The target was a YbaB/EbfC DNA-binding family protein from Amycolatopsis.

Target sequence: MTDPFAEKNAELLRHADDVAEKARRYQEMRAGLATVAVTESSPDGAVTVTVDASGLLTGLRIEDRGAPQPGRQVAATVLATLRRAQSRLPQLAAEVMRSIEDDPAAVDEALAGYRDRFPEPPPADVVTSPAPSPAMNARADNGAWGTRR

Starting minibinder sequence: SQRRQLLKNAFRVLRKRRRFLSLAAGDDDEDDFGQGGLSDAALAALDEDELEDLFDRQVDYIERRIRRLPEGITIDWARYVLKKALRKARRIVA

The two are predicted to dock like this:
């Protein structure tokens, strides 16, 4: 028969170690999310945007195609491209978080507000015919931190 | 006493939680609660009833700070983890 105070004390000491490990994982998670970036282009390649994990537009290129387009059409294309880039963020953030956090409930709780801000694209019946290669920035986004085990 | 020792170990957990909470909040270690002296020396000066009362006040303080954390994906993860950790410490001490 185990002394109940000794058992409680041992559990508290293990719990303190668990909390310290979670604080370290917090820092790893921040660092991993800081590497997330999405680059998307419009279908004709005229507009390319880059966003970071906060959804902030960090890069914008607009190609001059020779023939003038109305400014309103260019603006609409930029916004559509931006929304597509932002819609990819939850999947990438989830990949980073799952590489660090084993508890699926903790990951889901963290992502709930993020998914509301950046709704994922509709499911999949178009996924099997993607536009050629917008490489999501493969070297940076490939599995949290850019390195594997 | 055995209860006294349990409470002292529970304060070690609370100190770790406060450090994590400060990382998530982006603030210094300084404690606005006015009881930042959770050192072993400060706790040794308290009797068991005072330790019980201090533990309850520290739990309430940490809960309030968790609720005031801003929104953000890593912050939302930290909030969830800190809440679970606090409930676990309370359960063990009870």
């Amino acid at each position: 028969m185990t002394d109940p105070f000794a058992e409680k004390n041992a559990e508290l000491l293990r719990h303190a170690d668990d909390v310290a490990e979670k604080a370290r994982r917090y820092q790893e998670m921040r660092a991993g999310l800081a590497t997330v970036a999405v680059t998307e282009s419009s279908p004709d390649g005229a507009v390319t945007v880059t966003v970071d994990a906060s959804g902030l537009l960090t890069g914008l290129r607009i190609e001059d195609r020779g023939a003038p387009q109305p400014g309103r059409q260019v603006a609409a294309t930029v916004l559509a491209t931006l929304r597509r880039a932002q819609s990819r963020l939850p999947q990438l953030a989830a990949e980073v978080m799952r590489s660090i956090e084993d508890d699926p409930a903790a990951v889901d709780e963290a992502l709930a507000g993020y998914r509301d801000r950046f709704p994922e694209p509709p499911p999949a019946d178009v996924v099997t015919s993607p536009a050629p290669s917008p490489a999501m920035n493969a070297r940076a986004d490939n599995g949290a931190w850019g390195t594997r085990r | 006493s055995q209860r006294r020792q349990l409470l002292k170990n529970a304060f070690r957990v609370l100190r770790k939680r406060r450090r994590f909470l400060s990382l998530a909040a982006g603030d210094d270690d300084e404690d606005d609660f006015g009881q930042g002296g959770l050192s072993d020396a400060a706790l040794a000066a308290l009797d068991e009833d005072e330790l019980e009362d201090l533990f309850d006040r520290q739990v309430d303080y940490i809960e309030r700070r968790i609720r005031r954390l801003p929104e953000g994906i890593t912050i939302d993860w930290a909030r969830y983890v800190l809440k679970k950790a606090l409930r676990k410490a309370r359960r063990i001490v009870a």

Every structure and every effect on binding described here came from computation rather than measurement.

The first mutant carried p.Gln2Asp in binder helix 1, where the glutamine lay against target Phe5. The substitution was expected to leave the strength of the complex about unchanged. Aspartate kept the Phe5 contact but brought a negative charge near target Asp3, apparently at little cost. The starting design remained the template, the best design so far and the basis for the next mutant.

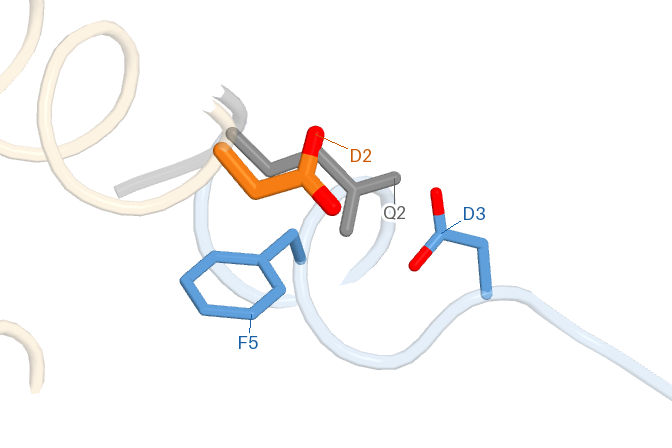
The p.Gln2Asp site beside target Asp3 and Phe5, with the old side chain gray, the new one orange and target residues blue. Each close-up shows one of several predicted models, with close polar atoms joined by dashes; some don't hold up in repeat predictions, and the text doesn't count them.

In helix 4, p.Ala78Ile enlarged an alanine that rested on target Tyr26. This mutant was predicted to bind worse and was set aside. Isoleucine still met Tyr26, but binder Ile75 lost that ring, and binder Val13 and Arg17 both lost contact with target His15. The extra bulk probably disturbed the seating of both helices.

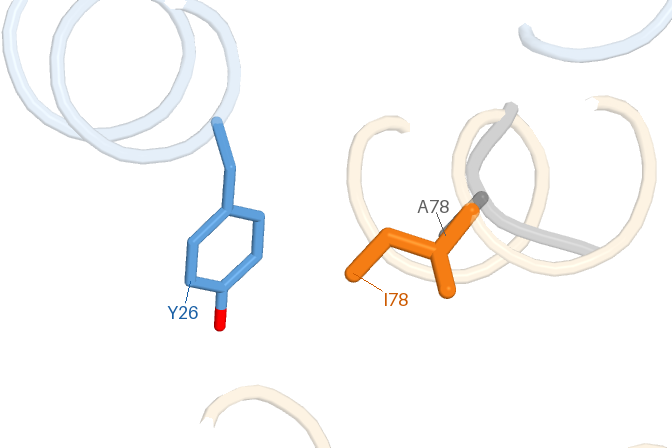
The p.Ala78Ile site with target Tyr26.

Farther along helix 4, p.Ile92Val shortened a residue that touched target Lys8, Glu11 and Leu12 and made a backbone hydrogen bond to Lys8. The computed hold on the target was neither tighter nor looser, so the template stood. Valine kept all three neighbors without the hydrogen bond, while binder Arg17 gained contact with target Val19. The missing methyl group seemed dispensable.

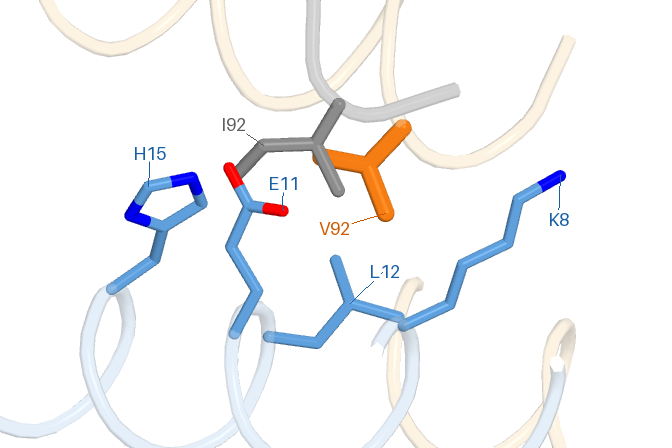
The p.Ile92Val site with target Lys8, Glu11, Leu12 and His15.

The next mutant combined p.Lys16Ala/p.Pro70Gly/p.Glu71Asp/p.Ile73Val. In helix 1, Lys16 had touched target Ala16. Loop residue Pro70 had no stable partner, and Glu71 only grazed target Arg117. In helix 4, Ile73 sat among target Leu33, Met97, Ala110, Leu111 and Tyr114. When the four substitutions were modeled, the complex was stabilized, and this mutant became the template.

Binder Ala16 now met target Val19, Val73 retained target Met97, Ala110 and Tyr114, and neither loop residue made lasting contact. Smaller nonpolar side chains may have fitted these hydrophobic surfaces more easily, or glycine may have relaxed the loop, but the contributions could not be separated.

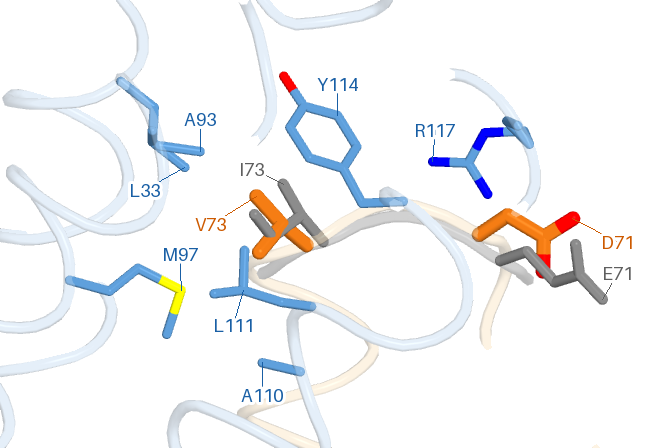
The p.Ile73Val and p.Glu71Asp sites with target Leu33, Ala93, Met97, Ala110, Leu111, Tyr114 and Arg117.

The substitution p.Ile92Leu moved the branch point of the side chain lying against target Lys8, Glu11 and Leu12. Placed in the template, it left predicted binding about where it was and was not retained. Leucine gave up Lys8, while binder Lys88 formed a salt bridge with target Glu11, perhaps an even exchange.

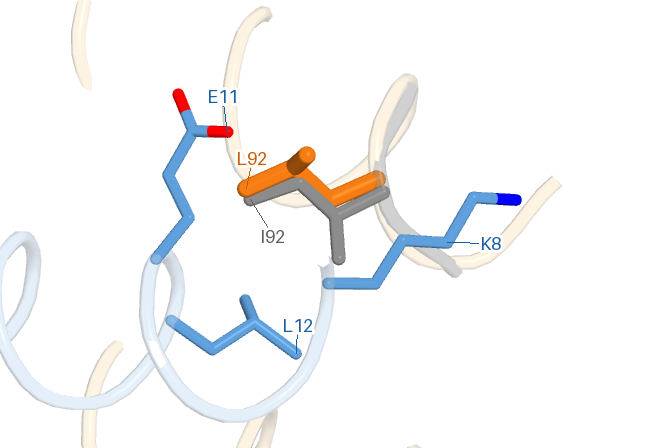
The p.Ile92Leu site with target Lys8, Glu11 and Leu12.

Two aromatic residues entered with p.Ala24Trp/p.Thr74Tyr. Ala24 in helix 1 had touched target Tyr26, and Thr74 in helix 4 had touched target Tyr26, Met29 and Arg30. Computed binding strength seemed level with that of the template, which was kept. Tryptophan found no stable partner, while tyrosine traded Met29 for target Leu33. Binder Arg12, Ala16 and Arg19 picked up target Leu13, Ala20 and Ala23, respectively, but binder Val13 lost target Leu12. The rings apparently redistributed the packing without improving it.

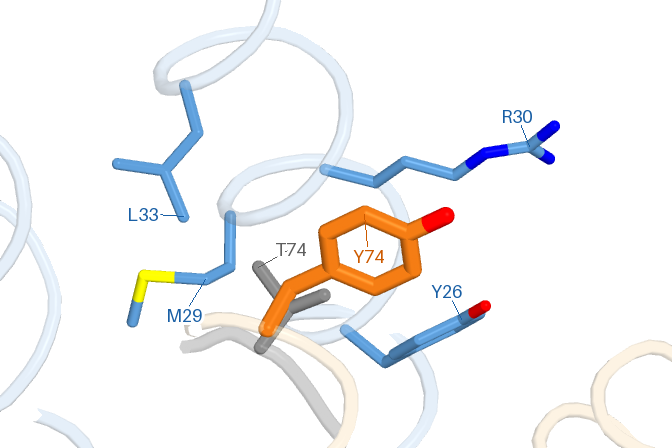
The p.Thr74Tyr site with target Tyr26, Met29, Arg30 and Leu33.

A smaller enlargement, p.Ala24Val, altered the same alanine beside target Tyr26. It was expected to make little difference to the complex and was not carried forward. Valine preserved that contact, binder Phe20 gained target Val19, and binder Val73 lost target Ala110. Position 24 seemed to tolerate bulk without profiting from it.

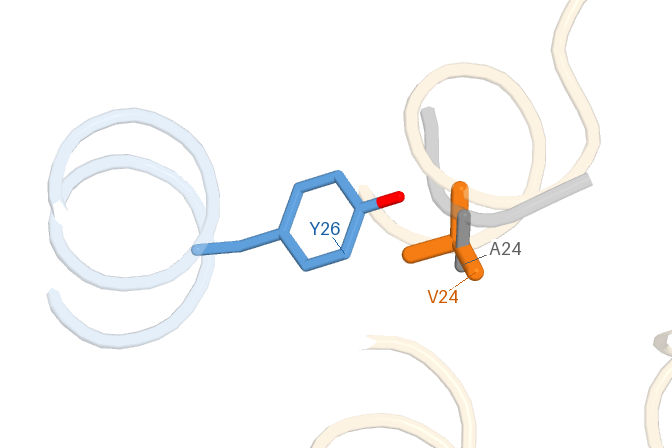
The p.Ala24Val site with target Tyr26.

In p.Asp76Asn/p.Ala94Gln, the helix 4 aspartate had rested on target Ala110, and the terminal alanine had only brushed target Lys8. The mutant was predicted to bind better and became the template. Both new residues kept the old contacts, which therefore did not explain the gain. Removing a negative charge near target Glu109 may have helped, although neither substitution was tested alone.

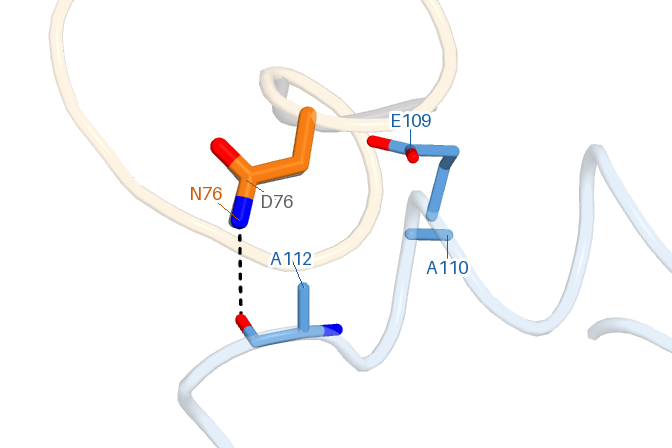
The p.Asp76Asn site with target Glu109, Ala110 and Ala112.

On this template, p.Ile92Leu again replaced the isoleucine touching target Lys8, Glu11 and Leu12. The modeled grip neither tightened nor loosened appreciably, and isoleucine stayed. As before, leucine lost Lys8 while binder Lys88 paired with target Glu11, showing that an added salt bridge need not bring a net predicted gain.

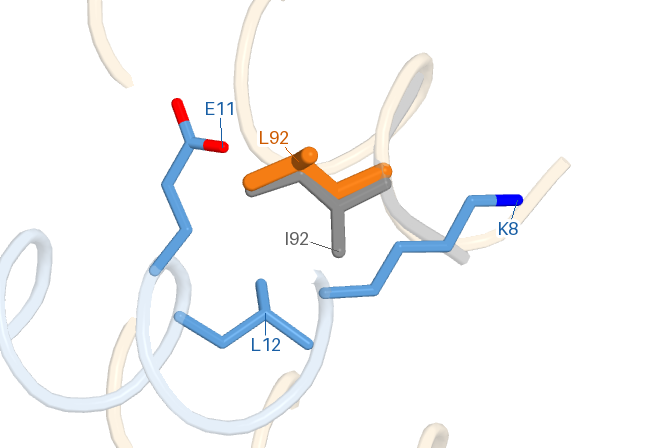
Target Lys8, Glu11 and Leu12 around p.Ile92Leu.

The pair p.Phe20Asp/p.Asn76Phe replaced a helix 1 ring lying against target Lys22, Ala23 and Tyr26, together with the asparagine on target Ala110. In the model, the complex was greatly destabilized, and the mutant was discarded. The binder could not be placed reliably, so its new contacts were unknown. Exchanging an aromatic ring for a short charged group plausibly cost hydrophobic packing, but crowding by Phe76 could also have contributed.

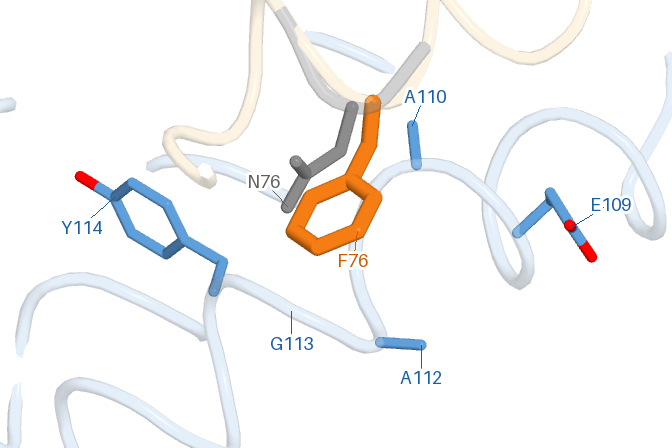
The p.Asn76Phe site with target Glu109, Ala110, Ala112, Gly113 and Tyr114.

With p.Ala78Leu/p.Gln94Glu, the alanine facing target Tyr26 grew, and the glutamine skimming target Lys8 became acidic. Introduced into the template, the pair shifted predicted binding sharply for the worse and was dropped. Both positions kept their partners, leaving no obvious cause in the contacts. The earlier result with isoleucine suggested that position 78 lacked room for leucine too, though an effect of Glu94 could not be excluded.

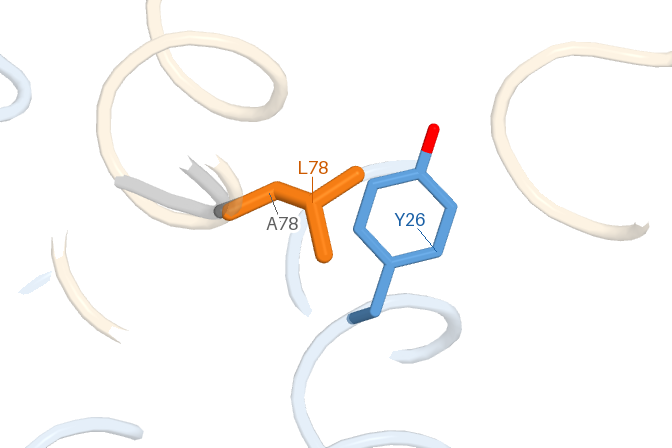
The p.Ala78Leu site with target Tyr26.

In helix 1, p.Leu23Val shortened a side chain that lay across target Tyr26 and Gln27. Predicted binding strength appeared lower than for the template, so leucine was kept. Valine touched the same residues. Its shorter reach or weaker preference for helices might have been responsible, but the contacts did not settle the matter.

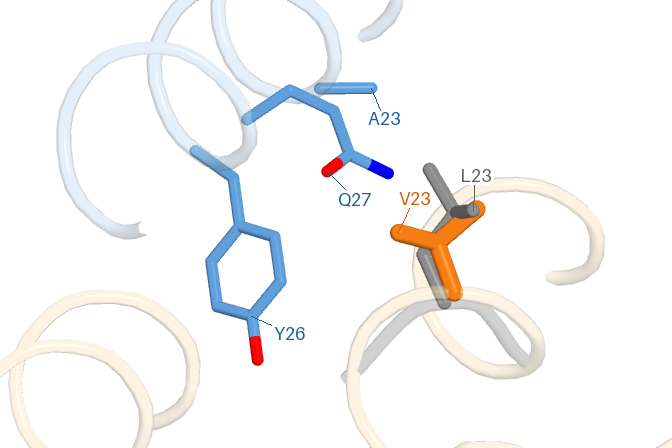
The p.Leu23Val site with target Ala23, Tyr26 and Gln27.

Also in helix 1, p.Arg17Ile replaced an arginine that by now made only glancing contact with target His15 and Val19. The substitution was expected to strengthen the complex, and it entered the template. Isoleucine settled against Val19, and binder Ile92 regained its backbone hydrogen bond to target Lys8, although binder Lys84 lost its salt bridge with target Asp103. A nonpolar side chain probably suited the valine better than a long, charged one had.

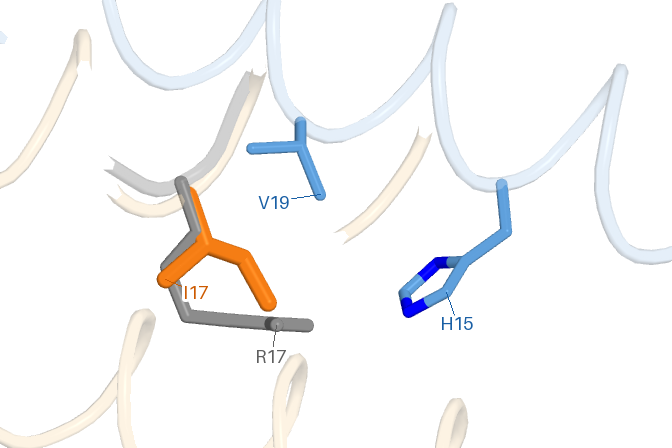
The p.Arg17Ile site with target His15 and Val19.

Another mutant combined p.Ala16Val/p.Ile17Val/p.Leu23Val/p.Ile92Arg. Binder Ala16 and Ile17 had shared target Val19, Leu23 had touched target Tyr26 and Gln27, and Ile92 had engaged target Lys8, Glu11 and Leu12. The mutant was predicted to bind about equally well, and the template was unchanged.

Val16 and Val17 both kept Val19, with Val16 adding target Ala20, while Val23 lost Gln27. Arg92 gave up Lys8 but formed a salt bridge with Glu11, which binder Lys88 no longer touched. Among other shifts, binder Lys84 paired again with target Asp103. Such gains may have offset the penalty seen for p.Leu23Val alone.

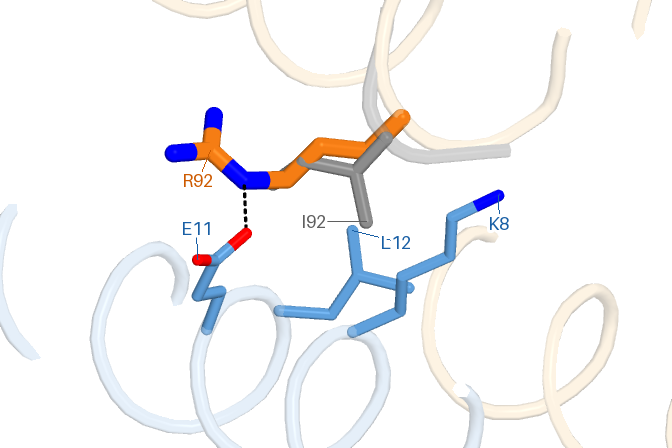
The p.Ile92Arg site with target Lys8, Glu11 and Leu12.

Two loop residues changed in p.Asp32Ala/p.Gly70Pro. Asp32 had no consistent partner, and Gly70 had only brushed target Arg148 and Arg149. The computed hold was essentially the same, and neither substitution was kept. Neither new residue engaged the target steadily, probably because both lay outside the main interface. The return to proline also suggested that glycine had not been essential to the earlier gain.

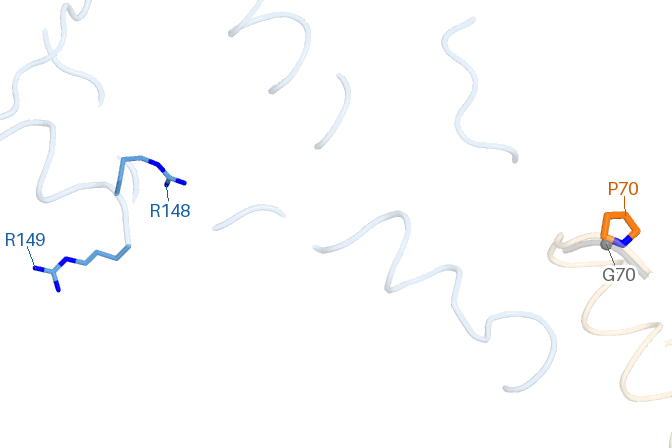
The p.Gly70Pro site with target Arg148 and Arg149.

The combination p.Leu69Phe/p.Gly70Pro/p.Ile75Gly/p.Trp77Phe spanned the loop and helix 4. Leu69 had no lasting contact, Gly70 grazed target Arg148 and Arg149, and Ile75 grazed target Tyr26. Trp77 lay among target Lys22, Arg25, Tyr26, Met29, Met97, Glu101, Ala106 and Ala110, and donated a hydrogen bond to Glu101. When this mutant was modeled, the stability of the complex was largely unaffected, and the template stood.

Phe77 kept Tyr26, Met29, Met97, Glu101 and Ala106 without the hydrogen bond, and the other new residues stayed off the target. Binder Asn76 gained a hydrogen bond to the backbone of target Ala110. A smaller aromatic ring seemed sufficient in this setting, possibly helped by that bond.

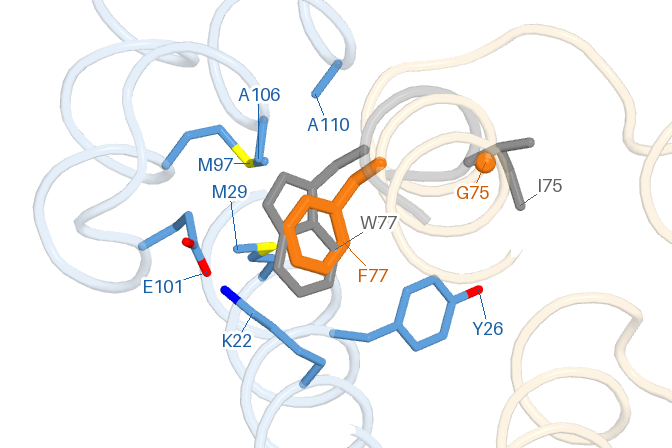
The p.Trp77Phe and p.Ile75Gly sites with target Lys22, Tyr26, Met29, Met97, Glu101, Ala106 and Ala110.

The best design overall carried p.Lys16Ala/p.Arg17Ile/p.Pro70Gly/p.Glu71Asp/p.Ile73Val/p.Asp76Asn/p.Ala94Gln. It was predicted to bind far better than the starting design, and its interface was modeled with confidence.

Final sequence: SQRRQLLKNAFRVLRAIRRFLSLAAGDDDEDDFGQGGLSDAALAALDEDELEDLFDRQVDYIERRIRRLGDGVTINWARYVLKKALRKARRIVQ

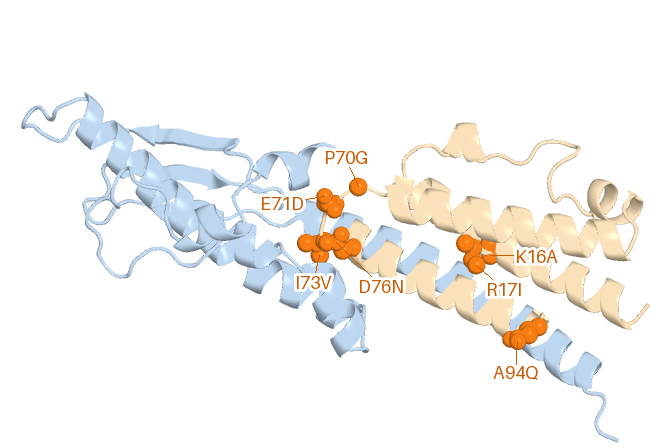
The whole final complex, with the target pale blue, the binder pale orange and side chains that differ from the start as orange spheres.

The predictions favored a largely nonpolar face formed by binder helices 1 and 4. In helix 1, Leu6, Ala10 and Val13 covered target Leu12, though they were never varied. Aliphatic residues at 16 and 17 suited target Val19, and isoleucine in place of arginine at 17 was the only gain traced to a single substitution. Around target Tyr26, the favored binder residues were an aromatic ring at 20, leucine at 23 and alanine at 78.

In helix 4, valine at 73 and an aromatic residue at 77 covered the hydrophobic patch around target Met97, accompanied by a neutral asparagine at 76. Positions 2, 24 and 92 appeared tolerant, and added salt bridges to target Glu11 brought no evident advantage. The predictions argued against enlarging position 78, shortening Leu23 on its own, or combining an acidic residue at 20 with a bulky one at 76.